Swapping side chains on a minibinder against a CopC domain

The target was a CopC domain-containing protein from an unclassified member of Candidatus Rokubacteria. Its site consisted of beta strands and the adjoining loops, where exposed leucines and a valine lay among arginines and other polar residues. The binder was a helical miniprotein of 90 residues.

The target sequence: MTRLVRALLAAALGLGVPTPAPAHSLLLESTPAADSTVAVAPPTLSLRFNNRVEKLLSRLRLSTAHGELVRLATPASDGTADRLSVPLPALAPGAYRVEWQVLSADGHVVRGRFTFQVAP

The starting binder: SEADVLFRQFEDGVAQVENSPPLEAQMSEAEIRAFFDRLFAFFERKIRENDRLSEEEKERLIARVRRDAEEAKRRELERHRRREERRRRQ

Computed backbone of the complex, before any changes:
Amino acid sequence: MTRLVRALLAAALGLGVPTPAPAHSLLLESTPAADSTVAVAPPTLSLRFNNRVEKLLSRLRLSTAHGELVRLATPASDGTADRLSVPLPALAPGAYRVEWQVLSADGHVVRGRFTFQVAP
Amino acid sequence: SEADVLFRQFEDGVAQVENSPPLEAQMSEAEIRAFFDRLFAFFERKIRENDRLSEEEKERLIARVRRDAEEAKRRELERHRRREERRRRQ
Repeated sequence: MTRLVRALLAAALGLGVPTPAPAHSLLLESTPAADSTVAVAPPTLSLRFNNRVEKLLSRLRLSTAHGELVRLATPASDGTADRLSVPLPALAPGAYRVEWQVLSADGHVVRGRFTFQVAP
Repeated sequence: SEADVLFRQFEDGVAQVENSPPLEAQMSEAEIRAFFDRLFAFFERKIRENDRLSEEEKERLIARVRRDAEEAKRRELERHRRREERRRRQ
């Protein structure tokens, strides 16, 4: 093995070559933010992930503290590939739970949930 | 195996609809068909792009995924019809 080939292998190992992004989707931010209190429900429920998700193969569920489901549209395919968005209806004051399920671009189904509150 | 991993990922996608809460049970017939058609297309592409499977393994796995996606689609359409019948009778 030539000195050049050995140097290239050592450089690759020694450079701290960026590791690939995680294979699974991770929720980076949402609107409303997780564990937040908002005065008025925003017009859009929006979730941003660390990588591309298959929007038409992903689902969002919204429920009240009492377990009542709030009807949501199916996430549209438009917008940036790392974001799921749906129109959000007017919400009464109270606590809400968002459950999300995405098919990441690498083929994994990933699930999560968070809560937020709408102030009186 | 690589084929087993891919097939389990596909099965998780099917379960997304079959085990869905009531909100997803409100999908129209067209939305149900589109979901399973897109799910098959996604996994067909993922299988074809896989460098660790032989062409024969790819063909067998794609045929299996196609068959199971069509069967899952039929099951979900039948559940949808039953839900619509109950709604009309109430």

Every structure and binding outcome I describe came from computation, and none from experiment.

In the starting model, the binder's first helix lay along target residues Gly107 to Val109, and its second faced the target's Arg59, Arg61 and Arg71. Its third ran past the target's Leu56, Leu57 and Leu103 to the loop around Asp106. A script chose the swaps, all in the binder, and each variant was compared with the working design, meaning the best so far.

What happened to predicted binding with p.Ser20Asn was that it stayed put. The serine, in a binder loop, had no lasting contact, and the longer asparagine only grazed the target's Arg61 and Gln101. Meanwhile the binder's Gln9 lost its hydrogen bond to the target's His108, and its Gln16 came away from the target's Gln101. The starting binder remained the working design.

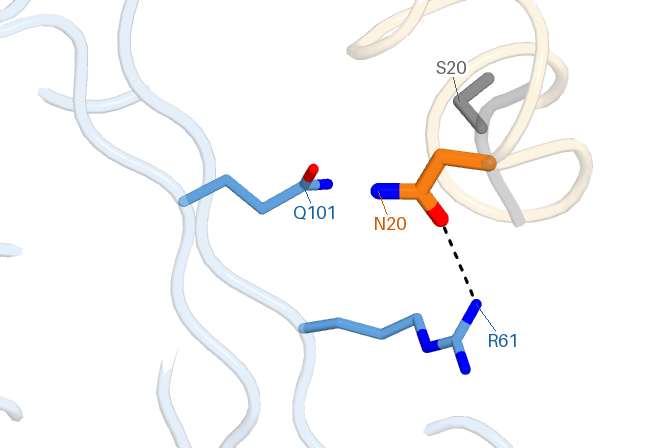
The p.Ser20Asn swap, with the old side chain in gray, the new one in orange, and the target's Arg61 and Gln101 in blue. Throughout, dashed lines are the polar contacts of just the one model drawn; the discussion ignores those that don't recur across predictions.

The modelled interaction between the target and the p.Glu24Arg variant was essentially unaffected. Reversing this charge in the second helix removed a salt bridge to the target's Arg59. The binder shifted, however, and its Gln26 and Glu31 found hydrogen bonds to the target's Leu72 backbone and Thr74, respectively, which may have compensated. The swap was not kept.

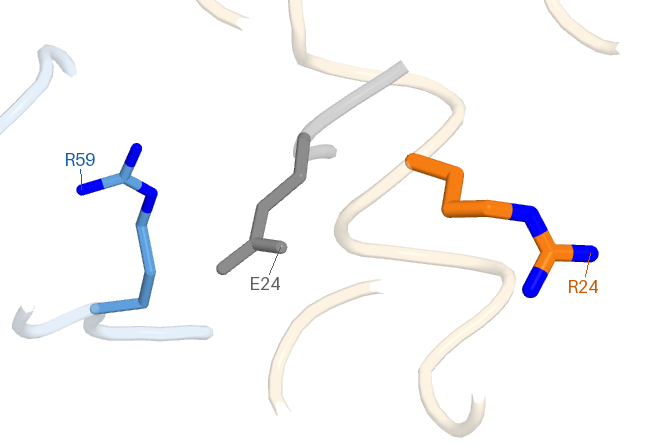
The p.Glu24Arg swap beside the target's Arg59.

The way I see it, p.Pro21Glu with p.Glu31Asp was a non-event for predicted binding. In the second helix, the proline had rested against the target's Arg61, whereas the glutamate hardly reached it despite their opposite charges. Binder position 31, in the third helix, only brushed the target's Thr74 with either acid. The pose moved, the hydrogen bond from the binder's Gln9 went, and neither swap was retained.

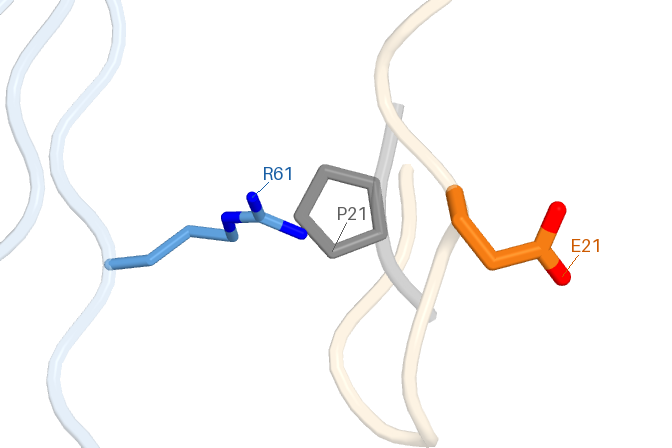
The p.Pro21Glu swap beside the target's Arg61.

With p.Met27Asp and p.Phe42Tyr, computed binding went sharply down. The binder could no longer be placed reliably, so there were no new contacts to read. Its loop residue Met27 had only skimmed the target's Arg59, but Phe42, in the third helix, had nestled among the target's Glu54, Leu103 and Gly107. I suspect a hydroxyl was hard to accommodate there, though the aspartate could also have hurt. Both were dropped.

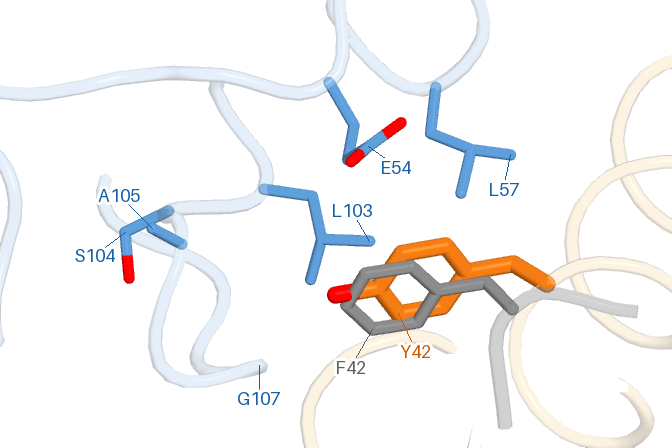
The p.Phe42Tyr swap among the target's Glu54, Leu57, Leu103 and Gly107.

The predicted interaction between the target and the variant carrying p.Leu39Met and p.Phe42Tyr suffered badly, again leaving no trustworthy pose. The binder's Leu39, a turn before Phe42, had made a hydrophobic contact with the target's Leu57, which a more flexible methionine might hold less well. Tyrosine's recurrence strengthened my suspicion without isolating it, and the working design stood.

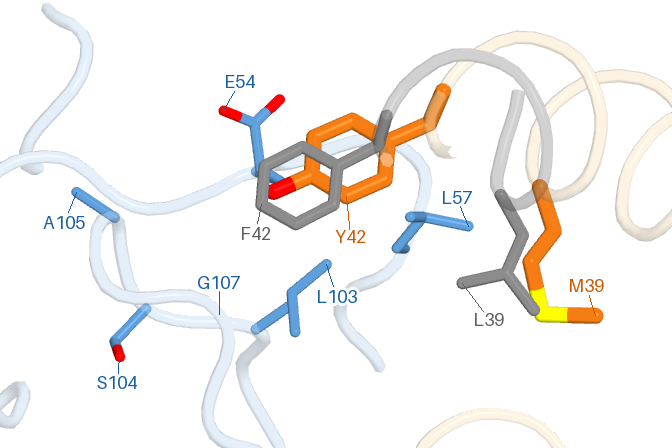
The p.Leu39Met and p.Phe42Tyr swaps near the target's Leu57, Leu103 and Gly107.

As I read it, p.Leu39Met with p.Lys46His was a heavy loss for modelled binding. Further along the third helix, the binder's Lys46 had lain against the target's Asp106 and Gly107 and hydrogen-bonded to the Asp106 backbone. Histidine is shorter and mostly uncharged, so it may not have done that job. With no dependable pose and methionine also present, the cause stayed open, and the pair was discarded.

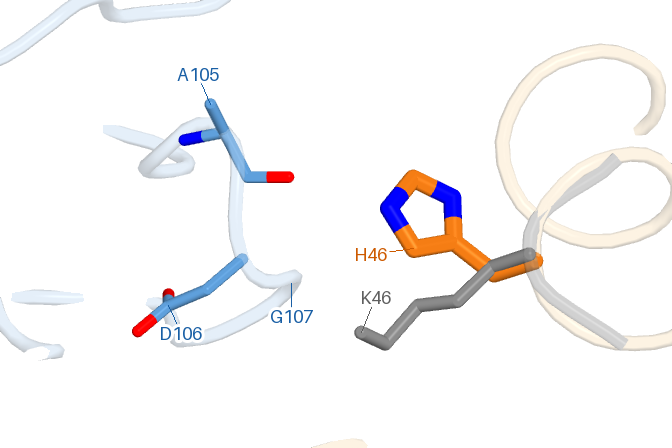
The p.Lys46His swap by the target's Ala105, Asp106 and Gly107, with the variant laid onto the earlier design's pose.

What happened to predicted binding with p.Gln9Arg and p.Ser20Asn was that it went up. In the first helix, arginine preserved the glutamine's contact with the target's Gly107 and hydrogen bond to His108, while also lying against His108 and bonding to the Asp106 backbone. The binder's Lys46 moved its backbone bond to the target's Ala105, and its Glu31 bonded to the target's Thr74.

Because Asn20 had changed little alone and still made only glancing contact, I infer that arginine's reach and extra hydrogen-bond donors mattered most. Both swaps entered the working design.

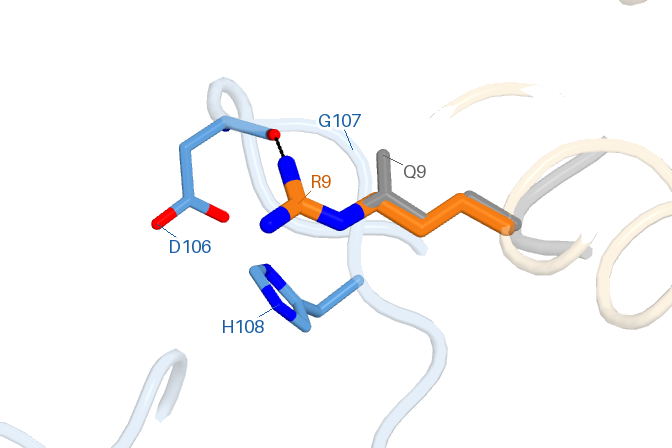
The p.Gln9Arg swap beside the target's Asp106, Gly107 and His108.

The computed interaction between the target and the p.Gln16Ile variant benefited greatly. This first-helix glutamine had touched the target's Val109 and hydrogen-bonded to its Leu57 backbone. Isoleucine gave up that bond but settled against the target's Arg59, Gln101 and Val109, while the binder's Arg9 lost its bond to the Asp106 backbone.

Even arginine and glutamine have nonpolar stems, and covering those along with the valine was probably worth more than the lost bonds. This single swap was carried forward.

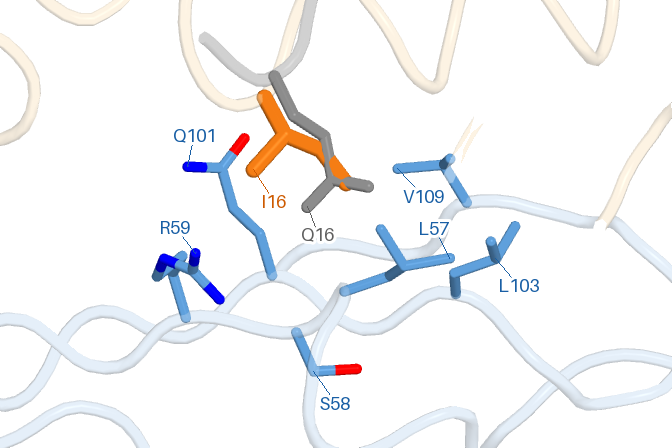
The p.Gln16Ile swap among the target's Leu57, Arg59, Gln101 and Val109.

To my eye, p.Pro22Asp was a non-event for predicted binding. The proline, in the second helix, had leaned on the target's Arg61 and Leu69. Aspartate kept only the leucine contact and formed no salt bridge with the arginine, so the working design did not change.

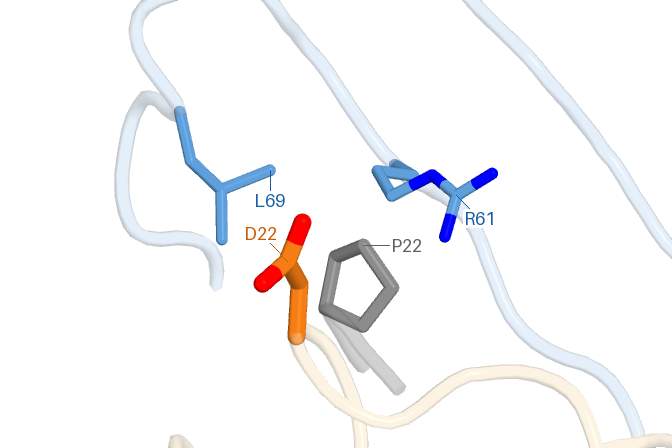
The p.Pro22Asp swap near the target's Arg61 and Leu69.

With p.Phe35Tyr and p.Arg38Leu, modelled binding stayed about level. In the third helix, tyrosine covered the target's Leu57 and Arg59 as phenylalanine had, and leucine took over arginine's place against the target's Leu56 and Leu57. The binder's Gln26 also reached the target's Leu69. Arg38 had apparently been contributing its hydrocarbon stem more than its charge. Neither swap was adopted.

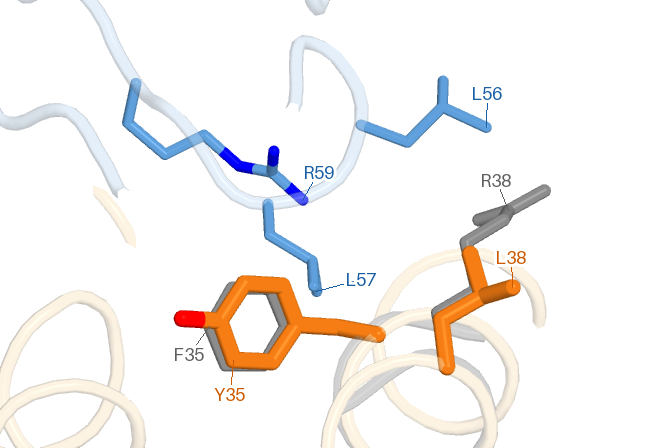
The p.Phe35Tyr and p.Arg38Leu swaps beside the target's Leu56, Leu57 and Arg59.

The predicted interaction between the target and the variant with p.Pro22Asp and p.Glu76Val benefited. This time the aspartate traded proline's packing for a salt bridge with the target's Arg61. The binder's Asn20 lost a hydrogen bond it had by then made to that arginine, and its Gln26 met the target's Leu69.

Binder position 76, in the fourth helix, had no lasting target contact with either side chain. Since Asp22 alone had made no difference, valine may have helped indirectly, but the contacts do not show how. Both joined the working design.

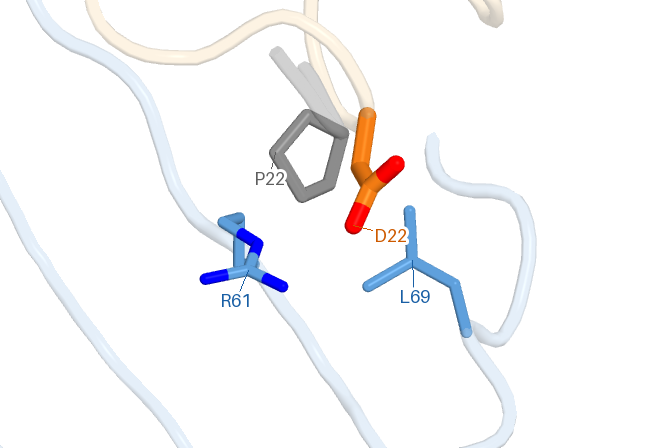
The p.Pro22Asp swap with the target's Arg61 and Leu69.

The way I see it, p.Phe42Arg was a major loss for computed binding. The ring had been enclosed by the target's Glu54, Leu57, Leu103, Ala105 and Gly107, and without it no credible pose emerged. This lone swap showed that the position mattered. Despite the nearby glutamate, the niche seemed to favor a nonpolar ring, consistent with both Tyr42 variants. Phenylalanine stayed.

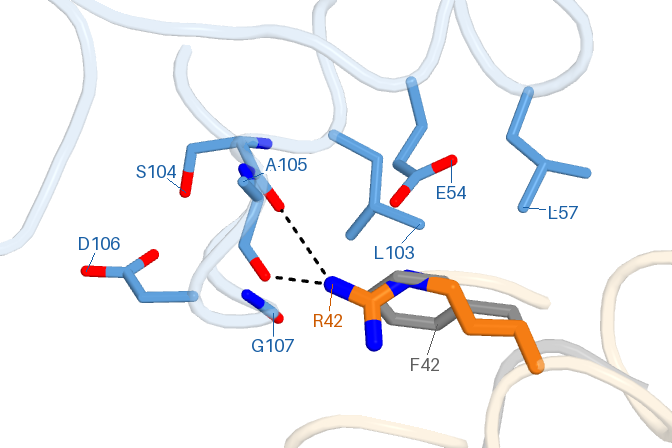
The p.Phe42Arg swap among the target's Glu54, Leu57, Leu103, Ala105 and Gly107.

What happened to predicted binding with p.Ile16His and p.Phe43Val was that it fell steeply. The binder took a different pose, with histidine touching the target's Leu57, Leu103 and Val109 instead of Arg59, Gln101 and Val109. Like the original glutamine, it bonded to the Leu57 backbone. In the third helix, valine lost phenylalanine's contact with the target's Leu103. Either loss of hydrophobic bulk could have been responsible, and neither swap was kept.

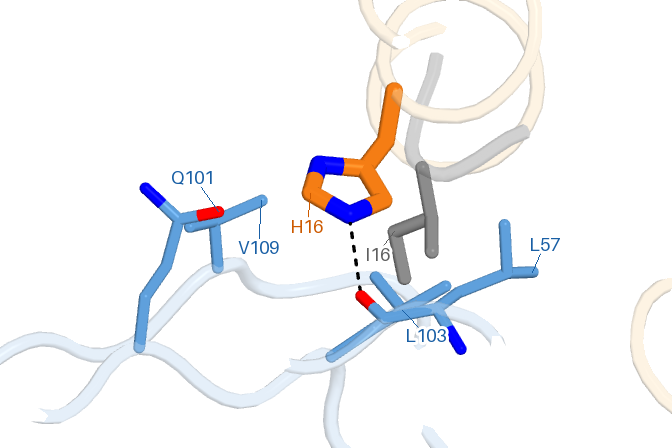
The p.Ile16His swap near the target's Leu57, Gln101, Leu103 and Val109, with the old binder laid onto the new pose.

The modelled interaction between the target and the variant with p.Phe35Pro and p.Arg38Met suffered severely, and no reliable placement remained. These binder positions had covered the target's Leu56, Leu57 and Arg59. Leucine had been tolerated at 38, so I suspect the proline, which removed an aromatic ring and tends to break helices. The pair was set aside.

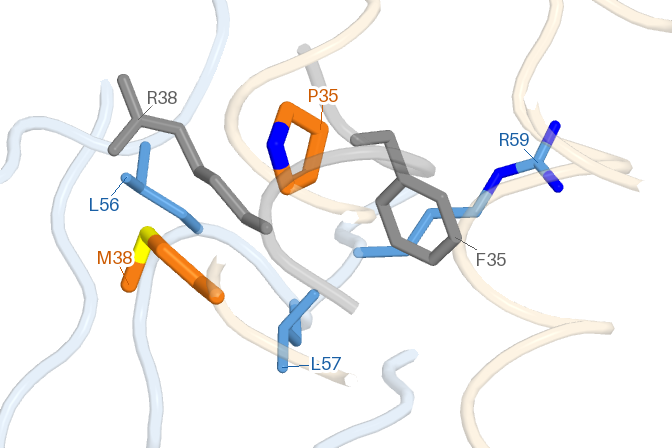
The p.Phe35Pro and p.Arg38Met swaps beside the target's Leu56, Leu57 and Arg59.

As I read it, p.Asp22Leu with p.Met27Ala was a large loss for predicted binding. Leucine could not keep the salt bridge to the target's Arg61, and alanine lost methionine's faint touch on the target's Arg59. The binder's Asn20 regained its bond to Arg61, but its Ile16 lost a backbone hydrogen bond to the target's Gln101. Earlier designs had managed without that salt bridge, so Met27 may have mattered more than its contacts suggested. Both swaps were dropped.

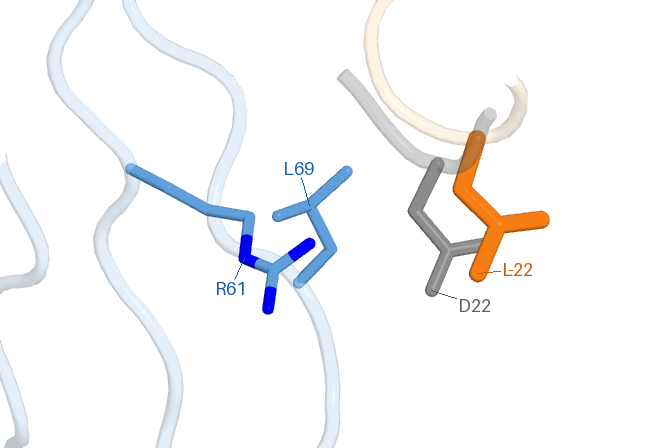
The p.Asp22Leu swap near the target's Arg61 and Leu69.

With p.Glu31Ala and p.Lys46Asp, computed binding went far down, leaving the pose undetermined. The binder's Glu31 had scarcely met the target's Thr74, whereas its Lys46 had bonded to the target's Ala105 backbone and rested on Asp106. A short acid there could not donate that bond and would probably repel Asp106, making it my likelier suspect. The working design stood.

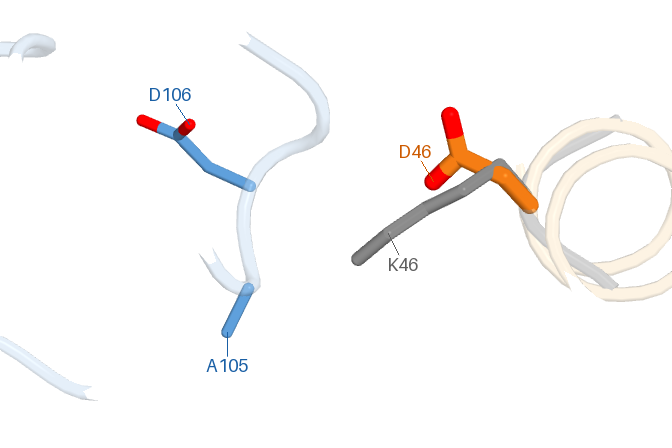
The p.Lys46Asp swap by the target's Ala105 and Asp106, with the variant laid onto the earlier design's pose.

The predicted interaction between the target and the variant with p.Phe35Ile and p.Lys46Tyr suffered heavily, with no convincing pose. Isoleucine may have been too compact to span the target's Leu57 and Arg59, and tyrosine lacked the flexible, charged tip that lysine had offered the target's Ala105 and Asp106. Their effects could not be separated, and neither was retained.

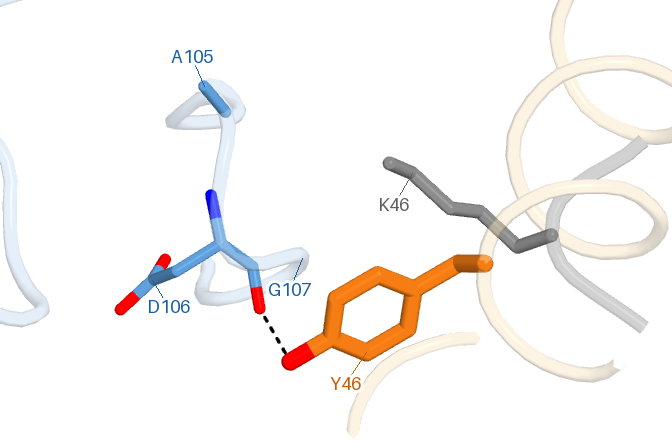
The p.Lys46Tyr swap beside the target's Ala105, Asp106 and Gly107.

The best design overall carried p.Gln9Arg, p.Gln16Ile, p.Ser20Asn, p.Pro22Asp and p.Glu76Val. Its predicted binding was far better than the starting binder's, and its interface was modelled with confidence.

The final binder: SEADVLFRRFEDGVAIVENNPDLEAQMSEAEIRAFFDRLFAFFERKIRENDRLSEEEKERLIARVRRDAEEAKRRVLERHRRREERRRRQ

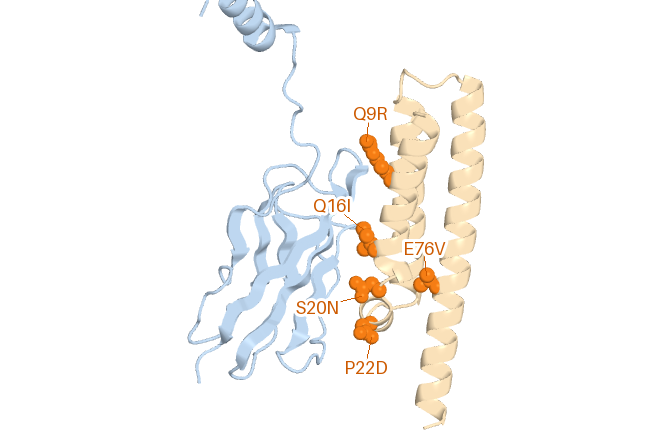
The whole final complex, with the target in pale blue, the binder in pale orange, and side chains that differ from the start as orange spheres.

For this target, the predictions favored a hydrophobic center, with the firmest evidence for the binder's Ile16 over the target's Arg59, Gln101 and Val109, and its Phe42 between the target's Leu57 and Leu103. They also favored, less directly, keeping the binder's Leu39 and Phe43 on those leucines, an aromatic ring at 35, and a side chain with a substantial nonpolar part at 38.

Around that center, the predictions favored long, positive hydrogen-bond donors, the binder's Arg9 and Lys46, against target residues Ala105 to His108. They supported Asp22 opposite the target's Arg61 only in company with Val76. They argued against polar residues at binder positions 16 and 42 and, with the caution that paired swaps require, against proline at 35 or replacing Met27 or Lys46.